# Mutations in a minibinder against 2-C-methyl-D-erythritol 2,4-cyclodiphosphate synthase

A tryptophan on a β-strand, with a broad indole ring, was the most distinctive residue of the site on the target, 2-C-methyl-D-erythritol 2,4-cyclodiphosphate synthase from Kosmotoga sp. The binder had 63 residues and met the target through two helices and two loop segments. All structures and binding outcomes were computed, and none was measured.

Target sequence: MILDEELYRIGFGWDVHRIEKQKGNLYVGGIKVSDDYRAIAHSDGDALIHSLIDAMFGALSEGNIGIIFPSDEKNRGRRSTELLEEAIDVLKKSSFRVVNIDSTVIIKEVNLGDQINEMVILLSDTFGINKRKISIKPKSGNGIYERVLMAYSTLLLERRG

Starting binder: VFSPIERLLAKVAAGAYAFQLFAENFSEDDDDPEILSRKKRFYMRKAEEFFKKKGFDVKLTSF

This is the structural model for those sequences.
Amino acid sequence: MILDEELYRIGFGWDVHRIEKQKGNLYVGGIKVSDDYRAIAHSDGDALIHSLIDAMFGALSEGNIGIIFPSDEKNRGRRSTELLEEAIDVLKKSSFRVVNIDSTVIIKEVNLGDQINEMVILLSDTFGINKRKISIKPKSGNGIYERVLMAYSTLLLERRG
Amino acid sequence: VFSPIERLLAKVAAGAYAFQLFAENFSEDDDDPEILSRKKRFYMRKAEEFFKKKGFDVKLTSF
């Protein structure tokens, strides 16, 4: 198999949000993972989903991302899962489909272990790909980063045959 | 001129490098989402410049 931009594309995306200890909802991968922290963000602060959207648009070389997701006011109060569904609709209008996803989430303050499988299931349903094609790796950051939620993702696209 | 696979790998490496630069320069005072967004774009551009010096014309995207 020969890798070719006509057949395959790859994207890398990442995002970071400050978090604070405050009663609220902290979301990662579309799943509420804490009642005790919230993201300081204009959105719901789901850095994992945001990293996936950036990776998809990077892989598509889509230059009009601001047209799809305009100002913060129009997107205020929207869940990142809604934004992801819109990004996937853009992908579906292209000639490409998602092959696999490899993601890492870094957060010290919240143990994500019990929720990883739920994230994989939700993303499998949202992307329409087998859950075995989705890997999400939680990391504490080894004490280097505090009060932050970081995520990065890579994904492979394949042109539909 | 680089092969298709080298161009694919360079894009991932450039994105990862931008993240590494951002994370290495993250501070406790970075609480404002607009400041974080500007920092993200700053390090994305620095990564593009670094890879361009290596012969890779990569463009990183963010919403």
């Amino acid at each position: 198999m020969i890798l070719d931009e006509e057949l395959y594309r790859i994207g890398f995306g990442w995002d970071v949000h400050r978090i604070e200890k405050q009663k609220g909802n902290l979301y990662v991968g579309g799943i509420k993972v804490s009642d005790d922290y919230r993201a300081i963000a204009h959105s719901d602060g789901d850095a994992l989903i945001h990293s996936l959207i950036d990776a998809m648009f990077g892989a598509l070389s889509e230059g009009n991302i601001g047209i799809i997701f305009p100002s913060d006011e129009k997107n205020r109060g929207r869940r990142s899962t809604e934004l992801l569904e819109e990004a996937i609709d853009v992908l579906k209008k292209s000639s490409f489909r998602v092959v696999n996803i490899d993601s890492t989430v870094i957060i010290k303050e919240v143990n994500l272990g019990d929720q990883i499988n739920e994230m994989v299931i939700l993303l499998s349903d949202t992307f329409g790909i087998n859950k075995r094609k989705i890997s999400i790796k939680p990391k504490s950051g080894n004490g280097i980063y505090e009060r932050v939620l970081m995520a990065y993702s890579t994904l492979l696209l394949e042109r539909r045959g | 001129v680089f092969s298709p696979i080298e161009r694919l790998l360079a894009k991932v490496a450039a994105g990862a490098y931008a993240f590494q630069l951002f994370a290495e320069n993250f501070s406790e005072d970075d609480d404002d989402p607009e400041i974080l967004s500007r920092k993200k774009r700053f390090y994305m551009r620095k990564a593009e410049e670094f890879f361009k010096k290596k012969g890779f014309d990569v463009k990183l995207t963010s919403f």

Each variant was made from, and compared with, the best binder so far, called the working design. Mutations always refer to the binder.

## 1. A18W and D31W

The model indicated that A18W and D31W together weakened the interface. In the first helix, W18 rested against target W14, which alanine had only grazed. In the middle loop, W31 lay against target V16, H17, R18 and V148 but gave up the aspartate's salt bridge to R18, although binder E28 formed one instead. Binder A16, F19 and F26 each lost a contact, so the added bulk may have disturbed existing packing. Neither mutation was kept.

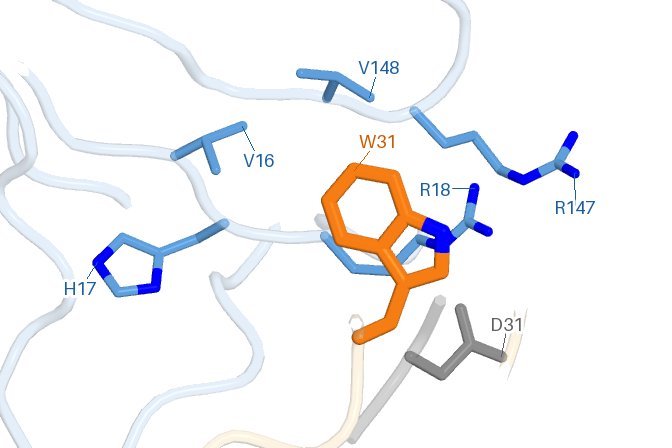
D31W, with the old side chain in gray, the new in orange and target V16, H17, R18, R147 and V148 in blue. In every panel, a dashed line is a polar contact in that particular model; the discussion ignores those that don't recur across predictions.

## 2. F63Y

F63Y seemed inconsequential for predicted binding. The C-terminal ring stayed against target H50, I53 and F69 and kept its backbone hydrogen bond to target D54. Tyrosine added a hydrogen bond to H50 and left target I65, with no evident net benefit. F63 was retained.

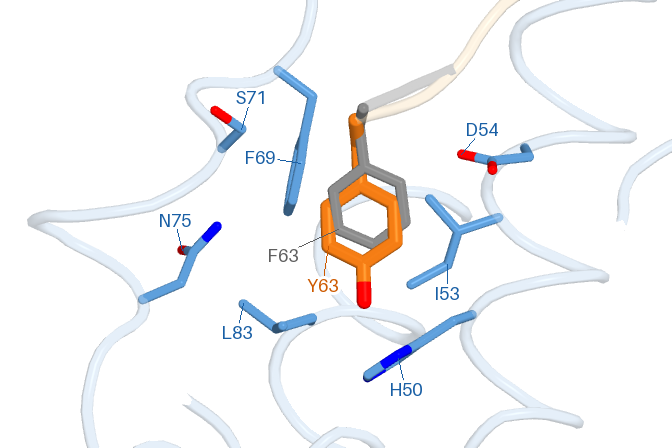
F63Y near target H50, I53, D54 and F69.

## 3. P4E and K40M

The modeled complex suggested that P4E with K40M loosened binding. In the second helix, K40 had formed salt bridges with target D15 and D54 and a hydrogen bond to the backbone of target W14. Methionine, lacking the charged amine, kept only the packing against W14. Near the N-terminus, E4 gained a hydrogen bond to the backbone of target Y8, but the pose shifted and binder I5, R7 and K11 lost contacts. Removing the lysine's charge was a plausible cause, though it was not isolated, and the pair was dropped.

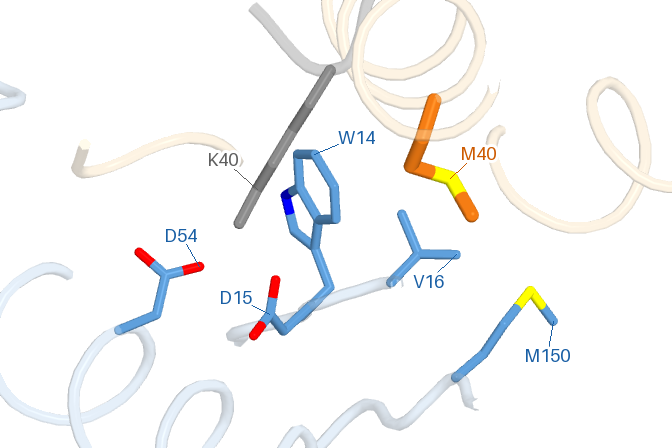
K40M near target W14, D15 and D54.

## 4. E34Q

In terms of predicted binding, E34Q left the binder on par with the working design. Both side chains at this second-helix position only brushed target H42, so the charge probably had little to act on. E34 stayed.

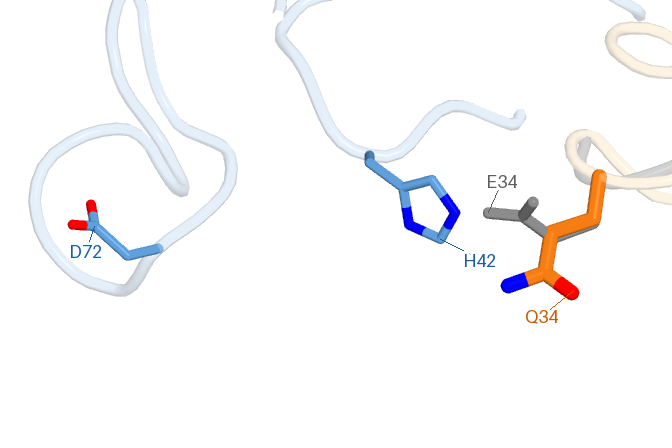
E34Q near target H42 and D72.

## 5. K11Y and F63M

According to the model, K11Y and F63M together weakened the interface. In the first helix, Y11 lay against target G11 and G58 but lost the lysine's hydrogen bond to the G58 backbone. At the C-terminus, M63 still met target H50, I53 and D54 but no longer reached I65 or F69. Either loss could have contributed, and both mutations were discarded.

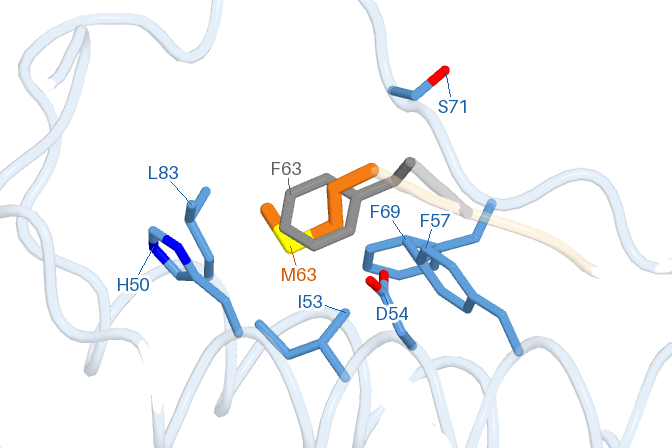
F63M near target H50, I53, D54 and F69.

## 6. T61S

It appeared that T61S made no real difference to predicted binding. In the C-terminal loop, threonine had hydrogen-bonded to the backbone of target G58, whereas serine rested against target F57. That bond therefore looked dispensable, but T61 remained in the working design.

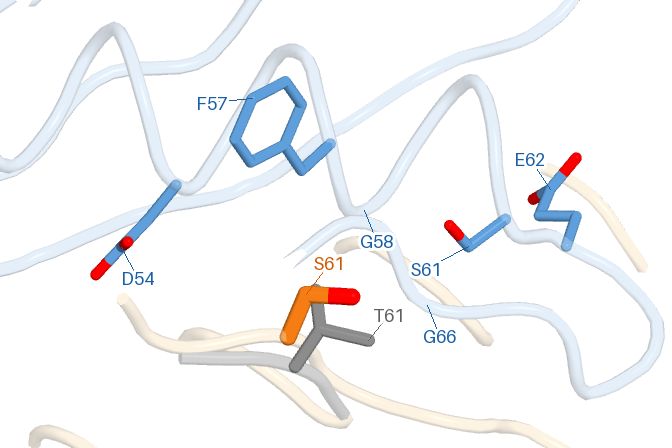
T61S near target F57 and G58.

## 7. F19H

In the modeled complex, F19H loosened binding substantially. From the first helix, F19 had fitted against target W14, M150 and Y152, a largely hydrophobic patch on the strands. Histidine kept W14 and Y152 but lost M150. Its smaller, polar ring probably filled this space less well and was costlier to remove from water. The mutation was rejected.

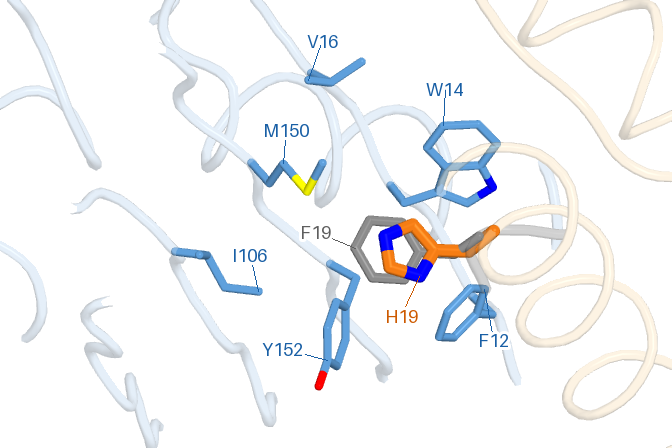
F19H among target W14, M150 and Y152.

## 8. A16R

For binding the target, A16R was predicted to make the binder superior to the working design. Alanine in the first helix had touched only target F12, while arginine extended to Y152 as well. Its long aliphatic stem and flat guanidinium group suit aromatic neighbors, which may explain the gain.

Elsewhere, binder K11 gained a hydrogen bond to the backbone of target I10, and binder P4 and R7 settled against target D4 and E5. Binder K40 lost its salt bridge to target D15, and binder D30 and T61 lost hydrogen bonds. A16R was carried forward.

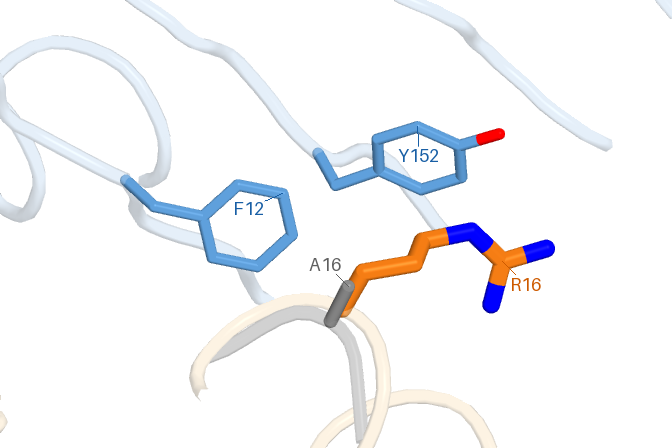
A16R beside target F12 and Y152.

## 9. L8I

The model found that L8I weakened the interface. Leucine in the first helix had lain against target R9 and I10, whereas isoleucine reached only I10. Binder F19 and F63 also lost contact with target F12 and F69, respectively. Branching closer to the backbone may have spoiled the fit of the helix, despite the unchanged side-chain size. L8 was retained.

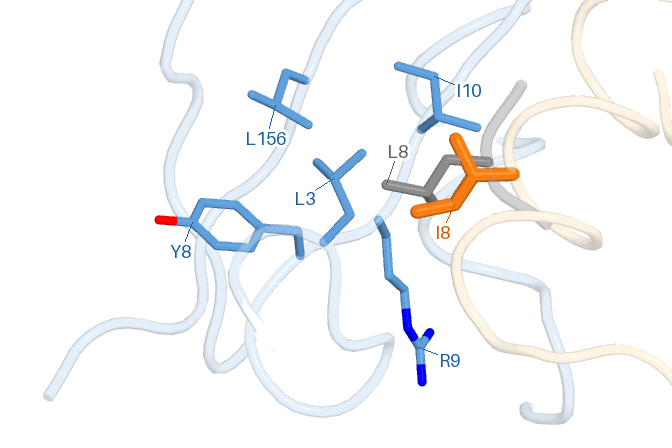
L8I near target R9 and I10.

## 10. K11Y and A18V

K11Y with A18V, placed in the working design, seemed highly unfavorable to predicted binding. Y11 lay against target I10 and G11 but forfeited the lysine's hydrogen bonds to the backbones of target I10 and G58. V18 touched target W14, as alanine had by this stage, and binder P4, R7 and S27 lost contacts. K11Y had now appeared in two weaker variants, which cast suspicion on it, although it was never tested alone. Neither mutation was kept.

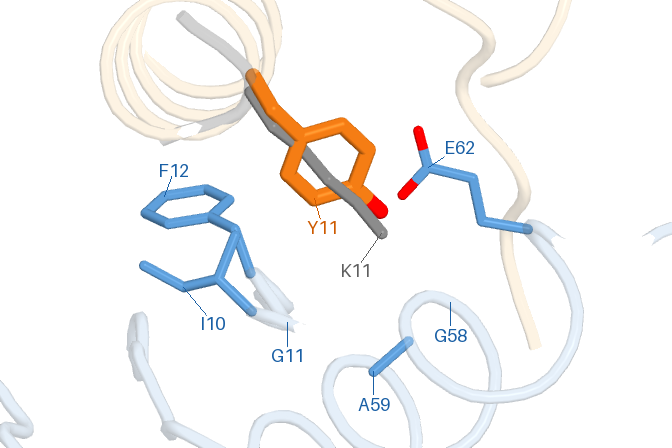
K11Y near target I10, G11, G58 and E62.

## 11. V12W and K40Y

The modeled complex pointed to looser binding with V12W and K40Y. In the first helix, W12 extended the valine's contact with target I10 to F12 and T154, hydrogen-bonding to the latter. Y40 stayed against target W14 but lost the bond to its backbone, and a neutral hydrogen bond replaced the salt bridge to target D54.

Binder K11, R16 and F19 also lost interactions with target I10, Y152 and I106, respectively. Crowding by the tryptophan or loss of the lysine's charge could each have been responsible. The pair was dropped.

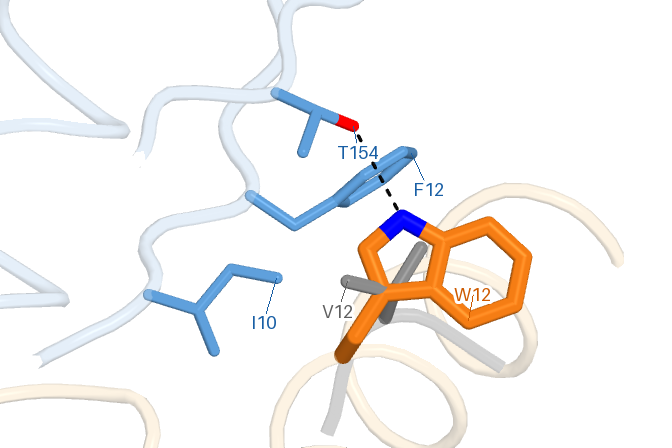
V12W near target I10, F12 and T154.

## 12. F26M and L36F

In terms of computed binding, F26M and L36F together made the binder superior to the working design. In the middle loop, F26 had contacted target V16, R18 and V148, while the flexible M26 turned to Y145, V148 and M150. In the second helix, F36 packed against target V16, which leucine had scarcely reached.

The two may have complemented each other, with the new ring covering V16 as methionine moved to the adjacent hydrophobic surface. Their separate effects were not tested, and both were carried forward.

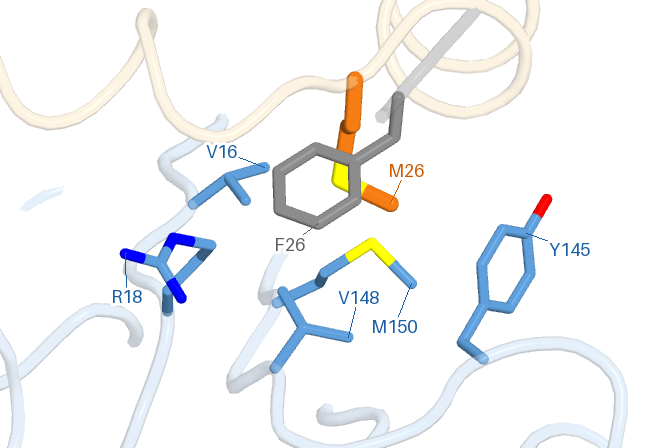
F26M near target V16, R18, Y145, V148 and M150.

## 13. P4M

The model indicated that P4M left the interface about as strong as before. At the start of the first helix, methionine kept the proline's contact with target D4, while both it and binder I5 lost target L3. Packing at this edge apparently contributed little. P4 stayed.

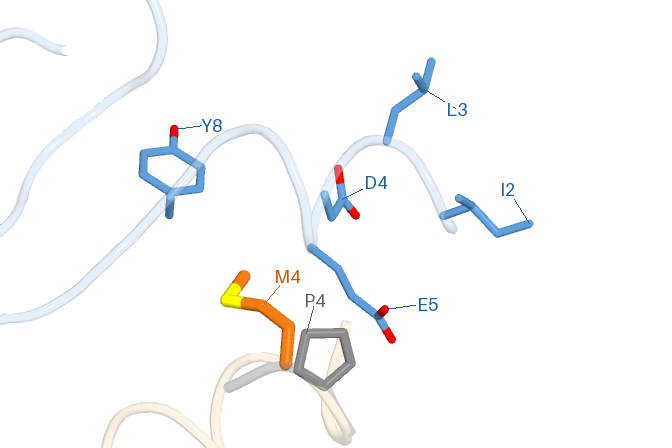
P4M near target L3 and D4.

## 14. R7A

It seemed that R7A was inconsequential for predicted binding. This first-helix arginine had formed a salt bridge with target E5 in the starting design but now only skimmed it. Alanine made no persistent contact, so little was apparently given up. The working design kept R7.

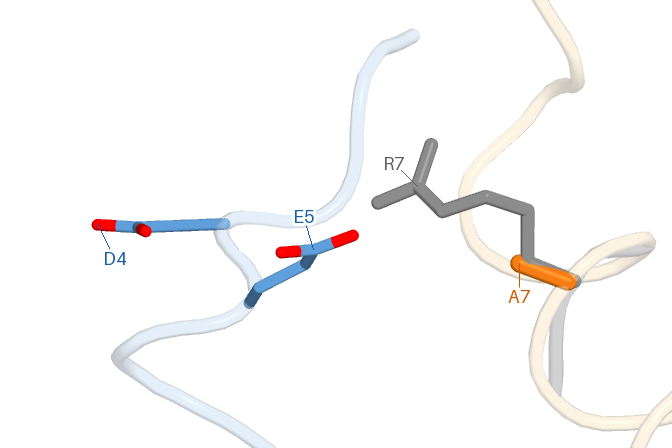
R7A near target D4 and E5.

## 15. P4K and F36E

The modeled complex suggested that P4K with F36E loosened binding. K4 left target L3 and D4 and only grazed E5. E36 gave up the ring's packing against target V16 and placed a negative charge near target D15, while binder F19 and M26 lost target I106 and M150, respectively. Since position 4 had tolerated methionine, lost packing and charge repulsion at position 36 were the likelier causes, though neither mutation was isolated. Both were discarded.

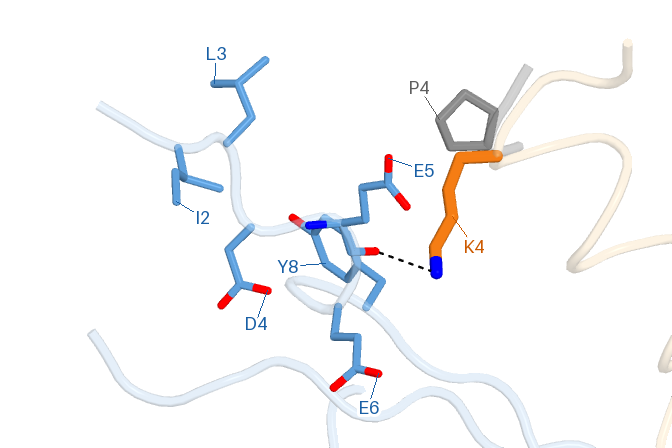
P4K near target L3, D4 and E5.

## 16. R7Q

In predicted binding, R7Q put the binder on par with the working design. Like alanine, glutamine found no lasting partner on the target, supporting the inference that this position needed no positive charge. The mutation was not adopted.

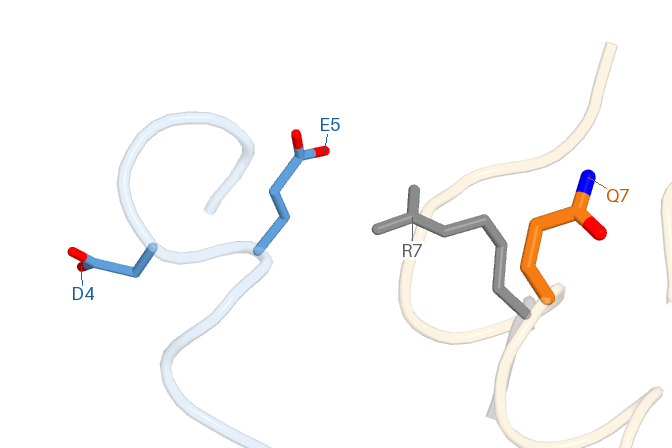
R7Q near target D4 and E5.

## 17. F63V

According to the model, F63V left the strength of the interface essentially intact. Valine lost the ring's contacts with target F69 and P70 but kept I53, F57 and the backbone hydrogen bond to D54. An aromatic ring therefore seemed unnecessary here. Together with the tolerance of tyrosine, this pointed to K11Y as the more probable liability in variant 5. F63 was retained.

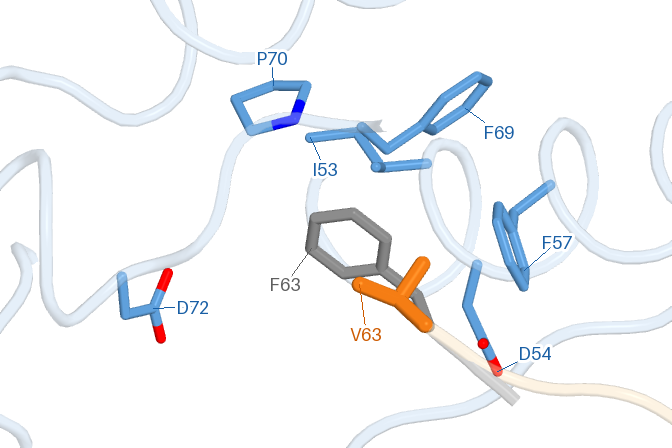
F63V near target I53, D54, F57, F69 and P70.

## Final design

The best design was variant 12, which carried A16R, F26M and L36F and was predicted to bind far better than the starting binder. Its interface was modeled with confidence, and in it binder R16 also hydrogen-bonded to target Y152.

Final binder: VFSPIERLLAKVAAGRYAFQLFAENMSEDDDDPEIFSRKKRFYMRKAEEFFKKKGFDVKLTSF

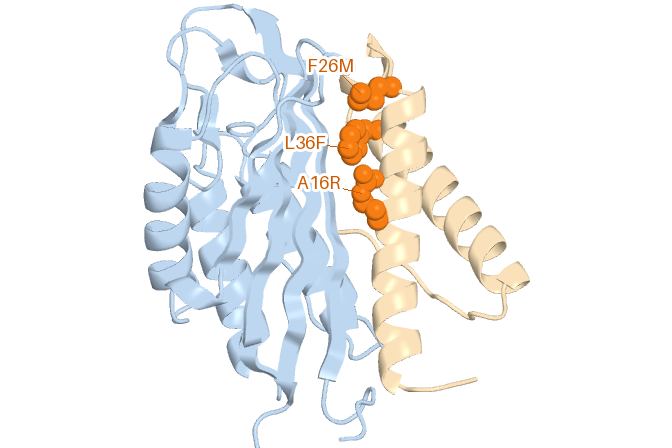
The final complex, with the target in pale blue, the binder in pale orange and the side chains that differ from the start as orange spheres.

## What the predictions favored at this site

The predictions favored close coverage of the hydrophobic strand surface around target W14. Single mutations gave the clearest guidance: a nonpolar aromatic ring at binder position 19 against target W14, M150 and Y152, arginine at 16 against target F12 and Y152, and leucine at 8 beside target I10. Methionine at 26 and phenylalanine at 36 were favored as a pair, covering target Y145, V148, M150 and V16.

Paired mutations suggested, less firmly, keeping lysine at binder position 11 for the target backbone at I10 and G58, and at 40 for target D54 and the W14 backbone. Binder positions 4, 7, 34, 61 and 63 each accepted at least one replacement without predicted gain.

The changes to avoid were histidine at binder position 19, isoleucine at 8 and, probably, an acidic side chain at 36 near target D15. Tryptophans at 12, 18 and 31 added contacts but appeared only in variants predicted to be weaker, so preserving the existing fit seemed more useful than adding bulk.